# Swapping residues in an antibody Fv against a glutaredoxin family protein

The target is a glutaredoxin family protein.

Target sequence: MATKIIVYTKNNCPNCMHVKFGLKAAEVEFEERNIEEKEEYRKEFDTYGYNAAPVTVFPSGNVLAGFERKEFEDELGF

Starting Fv, numbered sequentially along each chain: VH: QVQLVQSGAEVKKPGASVKVSCKASGYTFTRSLLHWVRQAPGQGLEWMGYIKPRSGSTKYNEKFRGKATMTSDTSASTAYMELSSLRSDDTAVYYCARNLSFFSPSFYWGQGTTVTVSS VL: DIVMTQSPSTLSASVGDRVTITCKASQDMAYFRAWYQQKPGKAPKLLISDTTKLESGVPSRFSGSGSGTEFTLTISSLQPDDFATYFCQQYNADLATFGQGTKLEIK

Predicted complex (target, then binder):
């Protein structure tokens, strides 16, 4: 069970930056895993079955693909 | 309705300090970053930094580190910016601004506070 | 070091003209892009967020576009109320940067 939010990212990814900016601004802890930096992260990312970054994994087990502001606001209780 | 209301204009001598306030209403003060932006007469906008009201954590544009000190009082929904060791080239309009939300980084602006530094 | 350059710095135009203001970043900062309008003695007013999103209450003659290091504000048919100074903005992580401004003057 993850103890913090994990954000799988890649380079040149505007949606990844939306997620990171919002989490940082809200002072929500997260771990970034850039799939271009480690093959291990790419393999983890691939197990979720989405085509594109970001993929955000919550301790609840919920997974959000891409960036849709309301989905993040709902998940975080905003 | 959402408002950022800043304190009134200030006239100061070189070497003095000034503290500008920015009172927020109509939204949850701790759920948005609060920024400060400078505009010298006839000049463009210069981002000075932000404060995270909930924690008091700050980030400064390096140009203003040591000149500006940003604080907040969550019980009063008010942010402050203090400028120290004022010089004539600190003469400017100082704006506070907030992000629309944590996930919407666009700025919503206060009315501005004119600070004039003259001998 | 990220530099934002607006062009032109001053633009003279007539009512009814179509104008385009360009903002160019020294490197790809295209995460959040916005345009602001400022009239003398007033605070900046948000026109366009997220590169292309027209803010509520902003006339449809305003539009935004762009990608990578370059983005634009277009006014399709200038009105008297549009003579003002315009600023582009970019965010790079938690750092905000403004262009130097474009003063739009009546010809």
């Amino acid at each position: 069970m993850a103890t913090k939010i994990i954000v799988y990212t890649k380079n040149n990814c505007p949606n990844c930056m939306h997620v990171k900016f919002g989490l940082k601004a809200a002072e929500v802890e997260f771990e970034e895993r850039n799939i271009e930096e480690k093959e291990e992260y790419r393999k983890e990312f691939d197990t979720y079955g989405y085509n594109a970054a970001p993929v955000t994994v919550f301790p609840s087990g919920n997974v959000l693909a891409g960036f849709e502001r309301k989905e993040f606001e709902d998940e975080l209780g905003f | 309705q959402v408002q950022l209301v800043q304190s009134g204009a200030e006239v100061k001598k070189p070497g003095a300090s000034v503290k500008v306030s920015c009172k927020a209403s109509g939204y949850t003060f701790t759920r948005s970053l609060l920024h400060w932006v400078r505009q010298a007469p006839g000049q463009g906008l210069e981002w000075m930094g932000y404060i995270k009201p909930r924690s008091g954590s700050t980030k400064y544009n390096e140009k203003f580190r040591g000149k500006a000190t940003m604080t907040s009082d969550t019980s009063a929904s008010t942010a402050y910016m203090e400028l120290s060791s004022l010089r004539s080239d600190d003469t400017a309009v100082y704006y506070c601004a907030r992000n629309l939300s944590f996930f919407s980084p666009s700025f919503y602006w206060g009315q501005g506070t004119t600070v004039t530094v003259s001998s | 070091d990220i530099v934002m350059t607006q062009s032109p710095s001053t633009l003279s135009a007539s009512v009814g003209d179509r104008v385009t203001i360009t903002c160019k970043a020294s490197q790809d900062m295209a995460y959040f892009r916005a345009w602001y309008q400022q009239k003398p003695g007033k605070a900046p007013k948000l026109l366009i967020s997220d590169t292309t999103k027209l803010e509520s209450g902003v006339p449809s003659r305003f539009s935004g576009s762009g990608s990578g290091t370059e983005f634009t504000l277009t006014i399709s048919s200038l009105q008297p109320d549009d003579f003002a100074t315009y600023f582009c903005q970019q965010y790079n992580a938690d750092l905000a940067t403004f262009g130097q401004g474009t003063k739009l003057e009546i010809k």

All structures and binding outcomes here are computed predictions, not laboratory measurements.

## Heavy-chain F102R and P105R, light-chain Y91K

What happens when three ring-bearing residues become positively charged?

The variant is predicted to bind far more weakly than the starting Fv, which remains the parent sequence for further swaps. Heavy-chain F102 originally rests on target A25, A26 and F78, while heavy-chain P105 and light-chain Y91 meet target F21. The variant has no reliable pose, but charges probably suit these nonpolar surfaces poorly.

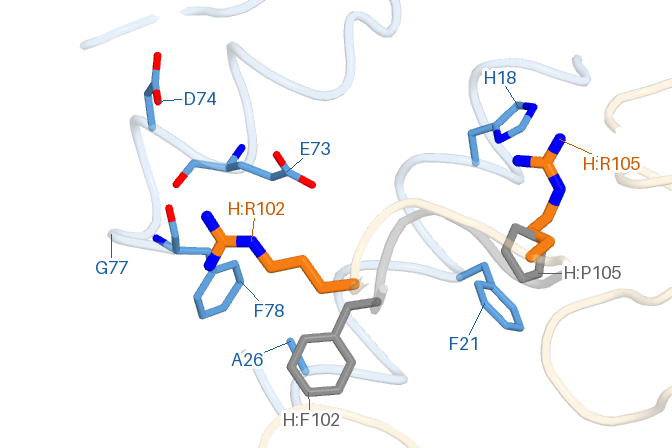
Heavy-chain F102R and P105R are overlaid on the parent pose near target F21, A26 and F78, with old side chains gray, new ones orange and target residues blue. Throughout, dashed lines are the polar contacts of just the one model drawn; the text follows the consensus of the predictions, so the two can differ.

## Heavy-chain S101F, light-chain D94K

How does an added ring fare alongside a charge reversal?

Predicted binding is much weaker, so the parent sequence stays. Heavy-chain S101 only grazes target R69 and E73, and light-chain D94 has no lasting contact. With the variant's placement uncertain, these contacts do not explain the loss.

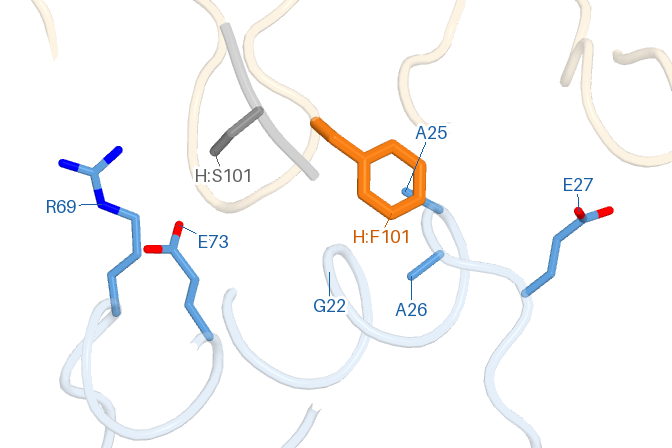
Heavy-chain S101F is overlaid on the parent pose near target R69 and E73.

## Heavy-chain S55Q and F102G, light-chain D28L

What if a serine lengthens, a ring disappears and an acid turns nonpolar?

This variant is predicted to bind more weakly and is set aside. In the parent sequence, heavy-chain S55 hydrogen-bonds to target E27, and light-chain D28 brushes target N12. No dependable pose emerges, though glycine presumably cannot replace the packing of heavy-chain F102.

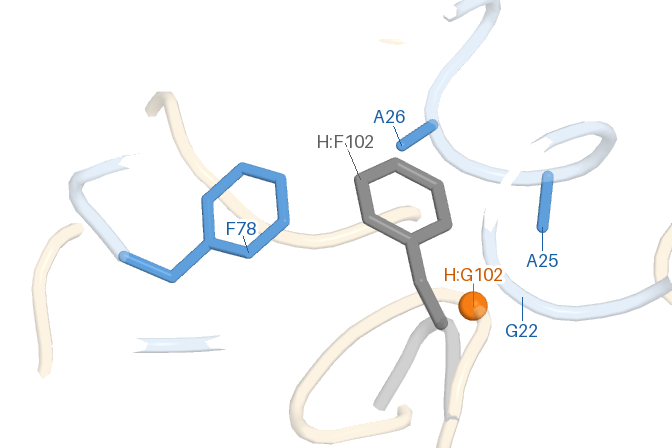
Heavy-chain F102G is shown with target G22, A25, A26 and F78.

## Heavy-chain K52N and F103Q

What do two neutral amides do in place of lysine and phenylalanine?

The variant is predicted to bind more tightly and becomes the parent sequence. In CDR-H2, K52 hydrogen-bonds to the target K24 backbone and leans on target E27, whereas N52 hydrogen-bonds to target E27 and the A25 backbone. In CDR-H3, F103 lies against target G22, F67, F72 and L76. Q103 instead packs against target H18 and F67, bonding to the E68 backbone and, through its own backbone, to H18.

Heavy-chain R54 also gains a bond to the target L76 backbone and contact with F78, while heavy-chain F102 trades target A25 for L76. The new hydrogen bonds may explain the gain, but neither swap is tested alone.

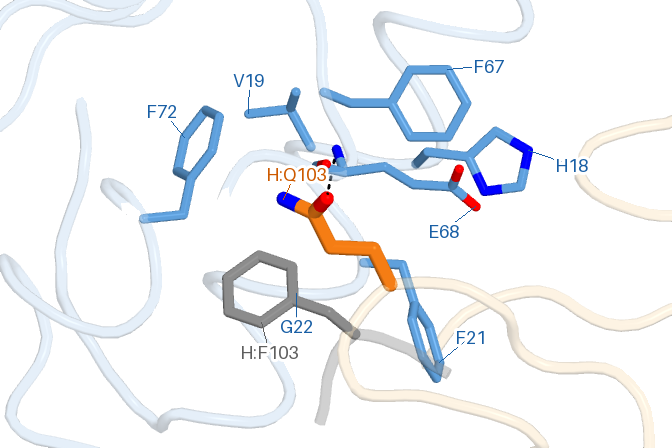
Heavy-chain F103Q is shown with target H18, F67, E68 and F72.

## Heavy-chain N99G and F102Y, light-chain Y31K

How do glycine and tyrosine in CDR-H3 combine with lysine in CDR-L1?

Binding is predicted to be far weaker, and none is kept. Beforehand, heavy-chain N99 touches target F21, light-chain Y31 touches target M17, and heavy-chain F102 nestles among target G22, A26, L76 and F78. The swaps may disturb this largely nonpolar packing, although the variant cannot be placed reliably.

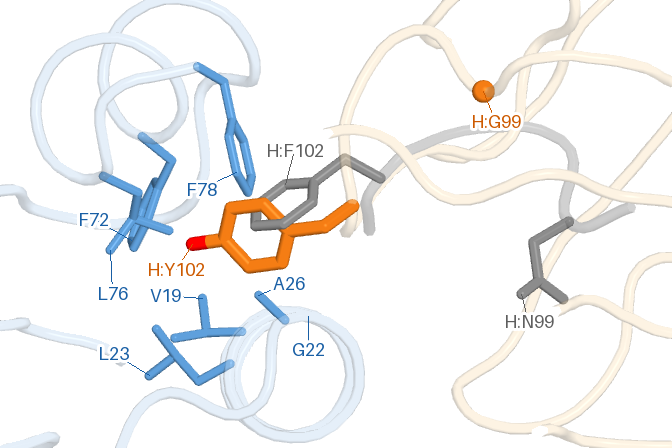
Heavy-chain F102Y and N99G are shown with target G22, A26, L76 and F78.

## Light-chain N92V, A93G and D94E

What comes of changing three neighbors in CDR-L3?

The Fv is predicted to bind more tightly, and all three swaps enter the parent sequence. Light-chain A93 packs against target F21 and K24, contacts that glycine gives up. Positions 92 and 94 hold no steady contact before or after, so the contacts leave the gain unexplained.

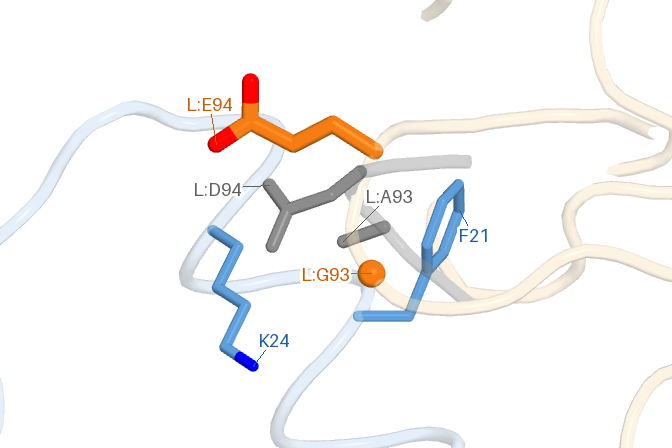
Light-chain A93G and D94E are shown with target F21 and K24.

## Heavy-chain L33V, S55F and S57V

What if a leucine shortens and two serines become hydrophobic?

Much weaker binding is predicted, and the parent sequence stands. Both serines hydrogen-bond to target E27, but their replacements merely press against it, with F55 also reaching target A26. Heavy-chain N52 loses its bond to E27 too, and V33 scarcely reaches target A25, where L33 packs. The target carboxylate is probably left short of polar partners.

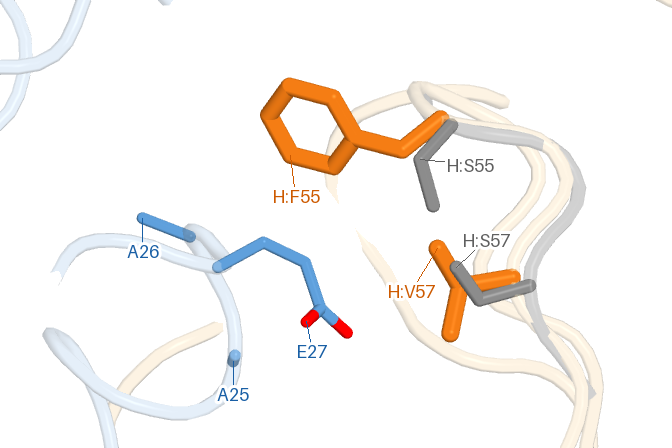
Heavy-chain S55F and S57V are shown with target A25, A26 and E27.

## Heavy-chain R54L, S104W and P105A

How does the Fv respond to leucine, tryptophan and alanine here?

It is predicted to bind far more weakly, so the swaps are dropped. In the parent sequence, R54 bonds to the target L76 backbone, P105 rests on target F21, and S104 skims target H18, F21 and E68. The new pose is uncertain, but leucine cannot make a side-chain hydrogen bond, and tryptophan may crowd the loop.

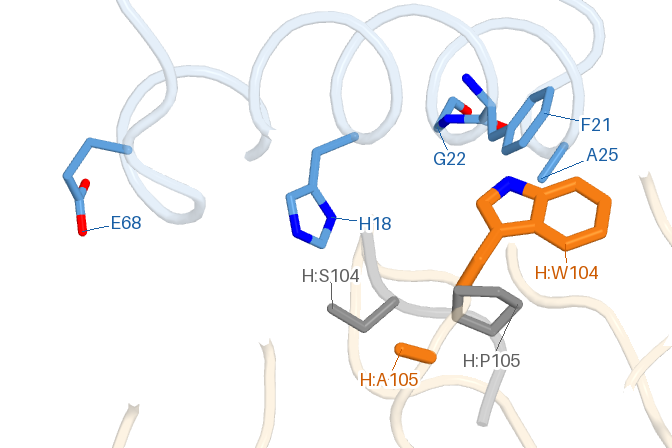
Heavy-chain S104W and P105A are shown with target H18, F21 and E68.

## Heavy-chain S57G, light-chain Y31K

What follows when serine becomes glycine and tyrosine becomes lysine?

The variant is predicted to bind more weakly and is not kept. Heavy-chain G57 lacks the hydroxyl that bonds to target E27. Light-chain K31 touches target M17, whereas the tyrosine covers target P14 and H18. Either loss could contribute.

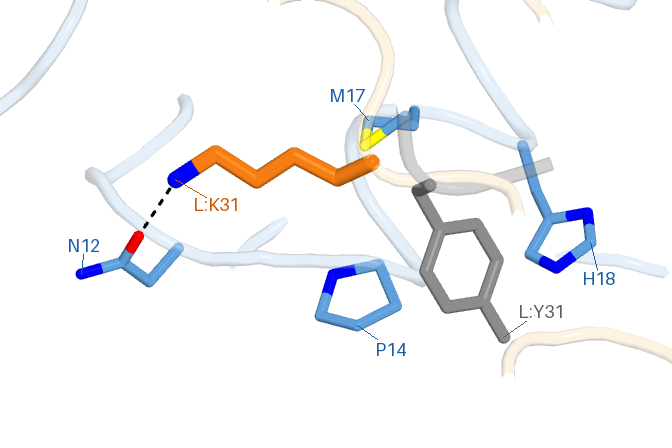
Light-chain Y31K is shown with target P14, M17 and H18.

## Heavy-chain R31K and S57R, light-chain F32N

What is the effect of lysine, arginine and asparagine at these sites?

Predicted binding weakens sharply, leaving the parent sequence in place. Heavy-chain R57 forms a salt bridge with target E27, while heavy-chain K31 trades the bridge to target E73 for a bond to the G77 backbone. Light-chain F32 spans target M17, H18 and F21, but asparagine retains only H18. The pose also shifts, and the new bridge apparently cannot offset these changes.

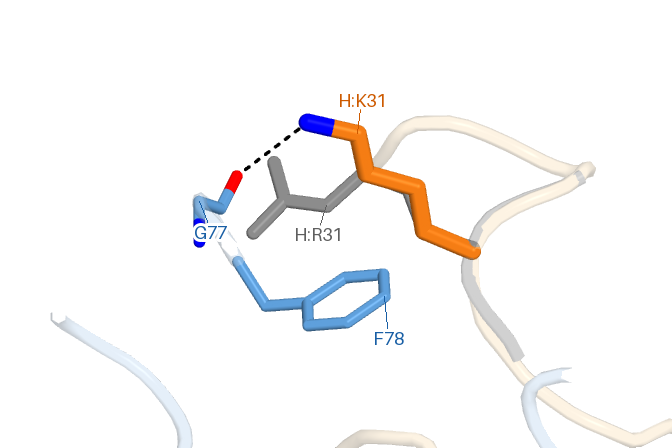
Heavy-chain R31K is shown near target G77 and F78, with the old binder overlaid on the new pose.

## Heavy-chain S57D, light-chain Y31R and F32W

How do two new charges and a larger ring fare?

This combination is predicted to bind much more weakly and is discarded. It yields no trustworthy pose, so explanations are tentative. Aspartate may repel target E27, the hydrogen-bond partner of heavy-chain S57, and the light-chain swaps may upset ring packing along target P14, M17, H18 and F21.

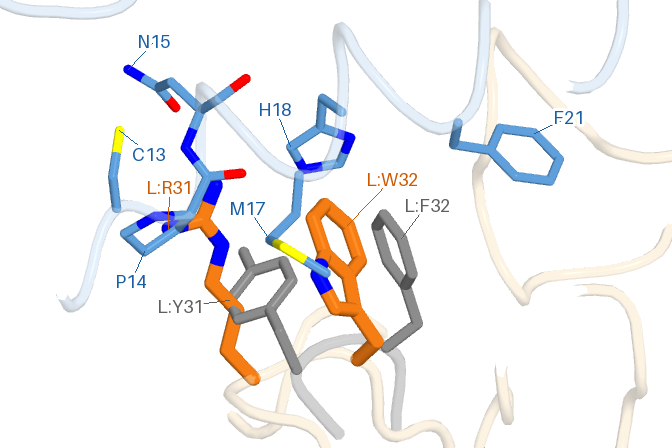
Light-chain F32W and Y31R are overlaid on the parent pose near target P14, M17, H18 and F21.

## Heavy-chain T30K and R31S, light-chain Y91V

What if a positive charge moves along CDR-H1 and a tyrosine becomes valine?

Predicted binding is about the same, and the parent sequence is retained. Heavy-chain S31 keeps contact with target F78 but loses the E73 salt bridge, and K30 loses threonine's faint touch on F78. Light-chain V91 lets go of target F21. New packing, by heavy-chain F102 on target F72 and light-chain E94 on target K24, may compensate.

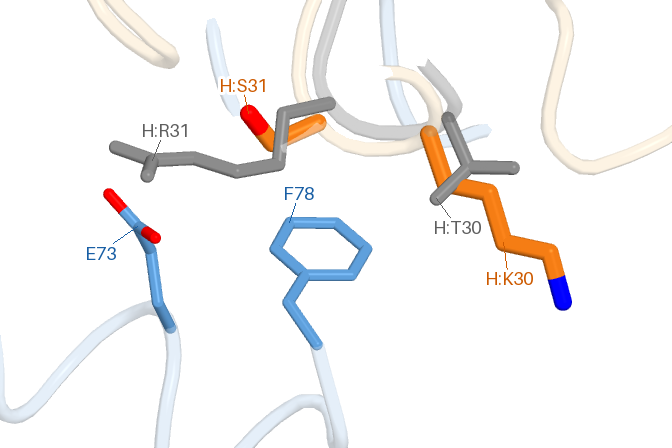
Heavy-chain R31S and T30K are shown with target E73 and F78.

## Heavy-chain S55H, F102I and Q103R

What do histidine in CDR-H2 and a new pair in CDR-H3 bring?

The prediction is far weaker binding, so nothing carries forward. In the parent sequence, S55 bonds to target E27, F102 meets target G22, L76 and F78, and Q103 sits against target H18 and F67. The variant's contacts are unresolved, but isoleucine may fit less well than a flat ring, and arginine may bring charge into nonpolar surroundings.

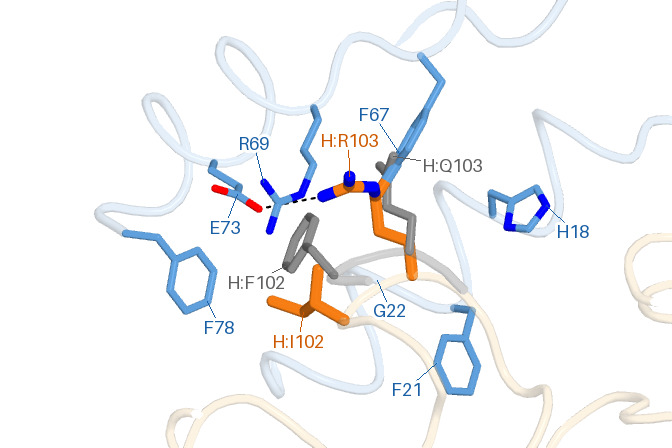
Heavy-chain Q103R and F102I are shown with target H18, G22, F67 and F78.

## Heavy-chain R54W and S104V

How do two hydrophobic side chains compare with arginine and serine?

The variant is predicted to bind far more weakly, and the parent sequence holds. W54 still lies on target F78 but loses the bond to the L76 backbone, while V104 packs against target H18, which serine only grazes. Heavy-chain N52 and Q103 lose their bonds to target E27 and E68, respectively, and heavy-chain N99 leaves target F21. The added packing seems a poor trade for these interactions.

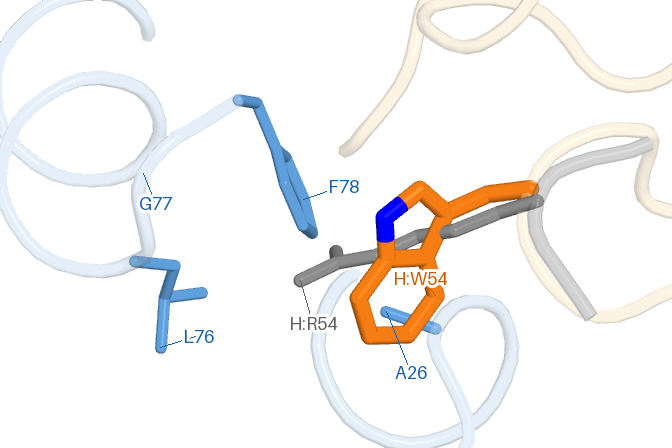
Heavy-chain R54W is shown with target A26, L76, G77 and F78.

## Heavy-chain S55H, light-chain Y31V

What happens when one position gains a ring and another loses one?

Weaker binding is predicted, and neither swap is adopted. Heavy-chain H55 touches target E27 without serine's hydrogen bond. Light-chain V31 contacts target M17 in place of P14 and H18, as lysine does at this position. These losses may outweigh a new contact between heavy-chain F102 and target A26.

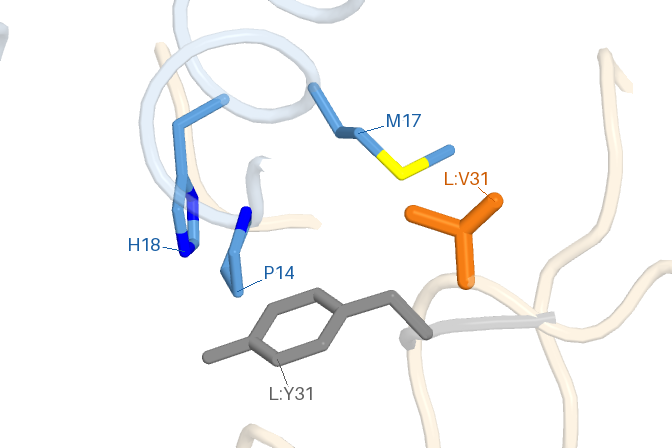
Light-chain Y31V is shown with target P14, M17 and H18.

## Heavy-chain Q103F, light-chain A30G

What if phenylalanine returns to CDR-H3 alongside a glycine in CDR-L1?

This variant is predicted to bind more tightly and becomes the parent sequence. Heavy-chain F103 keeps its backbone bond to target H18, gives up the bond to E68, and packs among target V19, G22, F67 and F72. Light-chain position 30 has no stable contact either way.

Heavy-chain R54 moves its bond from the target L76 backbone to that of A26, heavy-chain F102 exchanges target L76 for A25 and A26, and heavy-chain N99 leaves target F21. The ring plausibly suits its nonpolar pocket, hinting that heavy-chain K52N drives the earlier gain with F103Q, though no variant isolates either effect.

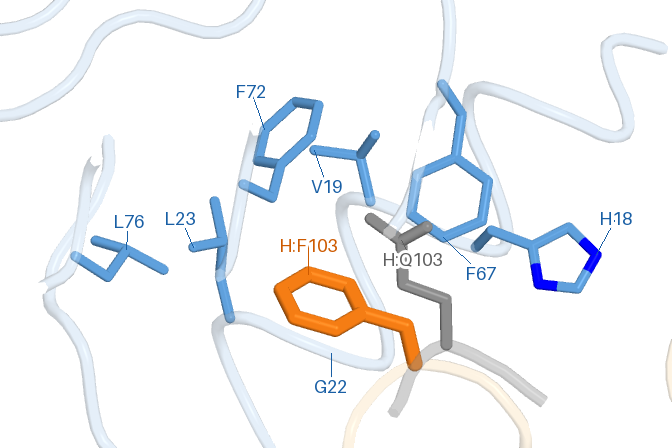
Heavy-chain Q103F is shown with target H18, V19, G22, F67 and F72.

## Heavy-chain L33N, L34M and F102Y

How does replacing two leucines combine with adding a hydroxyl to a ring?

The Fv is predicted to bind more weakly, so the parent sequence is unchanged. N33 bonds to the target A25 backbone in place of leucine's packing, and position 34 makes no steady contact. Y102 keeps target A25, A26 and F78 but loses G22. Heavy-chain S101 gains a bond to target E73, yet heavy-chain R31, N52 and F103 lose theirs to target F78, E27 and H18, respectively, which may tip the balance.

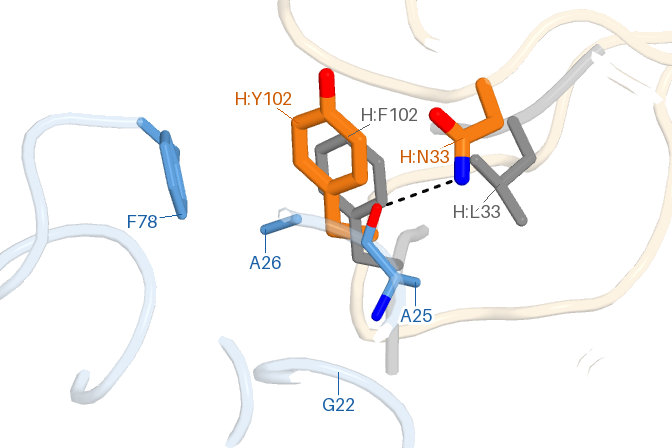
Heavy-chain F102Y and L33N are shown with target G22, A25, A26 and F78.

## The resulting Fv and what the predictions favor

The best design carries heavy-chain K52N and light-chain A30G, N92V, A93G and D94E. It has a confidently modelled interface and is predicted to bind far more tightly than the starting Fv.

Final sequence: VH: QVQLVQSGAEVKKPGASVKVSCKASGYTFTRSLLHWVRQAPGQGLEWMGYINPRSGSTKYNEKFRGKATMTSDTSASTAYMELSSLRSDDTAVYYCARNLSFFSPSFYWGQGTTVTVSS VL: DIVMTQSPSTLSASVGDRVTITCKASQDMGYFRAWYQQKPGKAPKLLISDTTKLESGVPSRFSGSGSGTEFTLTISSLQPDDFATYFCQQYVGELATFGQGTKLEIK

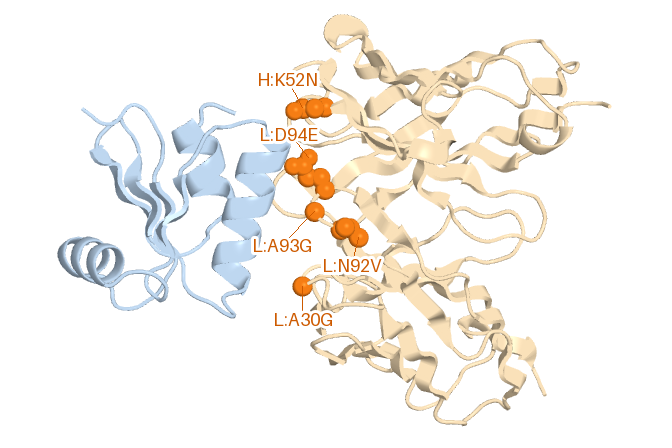
The final complex shows the target in pale blue and the binder in pale orange, with side chains that differ from the start as orange spheres.

The predictions favor phenylalanines at heavy-chain 102, against target G22, A25, A26 and F78, and at 103, against target V19, G22, F67 and F72. Light-chain Y31 and F32, with heavy-chain P105 and L33, extend the packing along the target helix from P14 to A25. Around target E27, they favor small, neutral hydrogen-bond donors: heavy-chain N52, S55 and S57. Nearby, heavy-chain R54 both bonds to the target backbone and rests on F78.

Heavy-chain T30 and R31 and light-chain Y91 appear more tolerant, at least when changed together. The predictions disfavor charges on the nonpolar patches, bulky, hydrophobic or acidic residues beside target E27, and replacement of heavy-chain R54 or F102 or light-chain Y31 or F32. Because every variant combines swaps, these preferences for single positions remain inferences.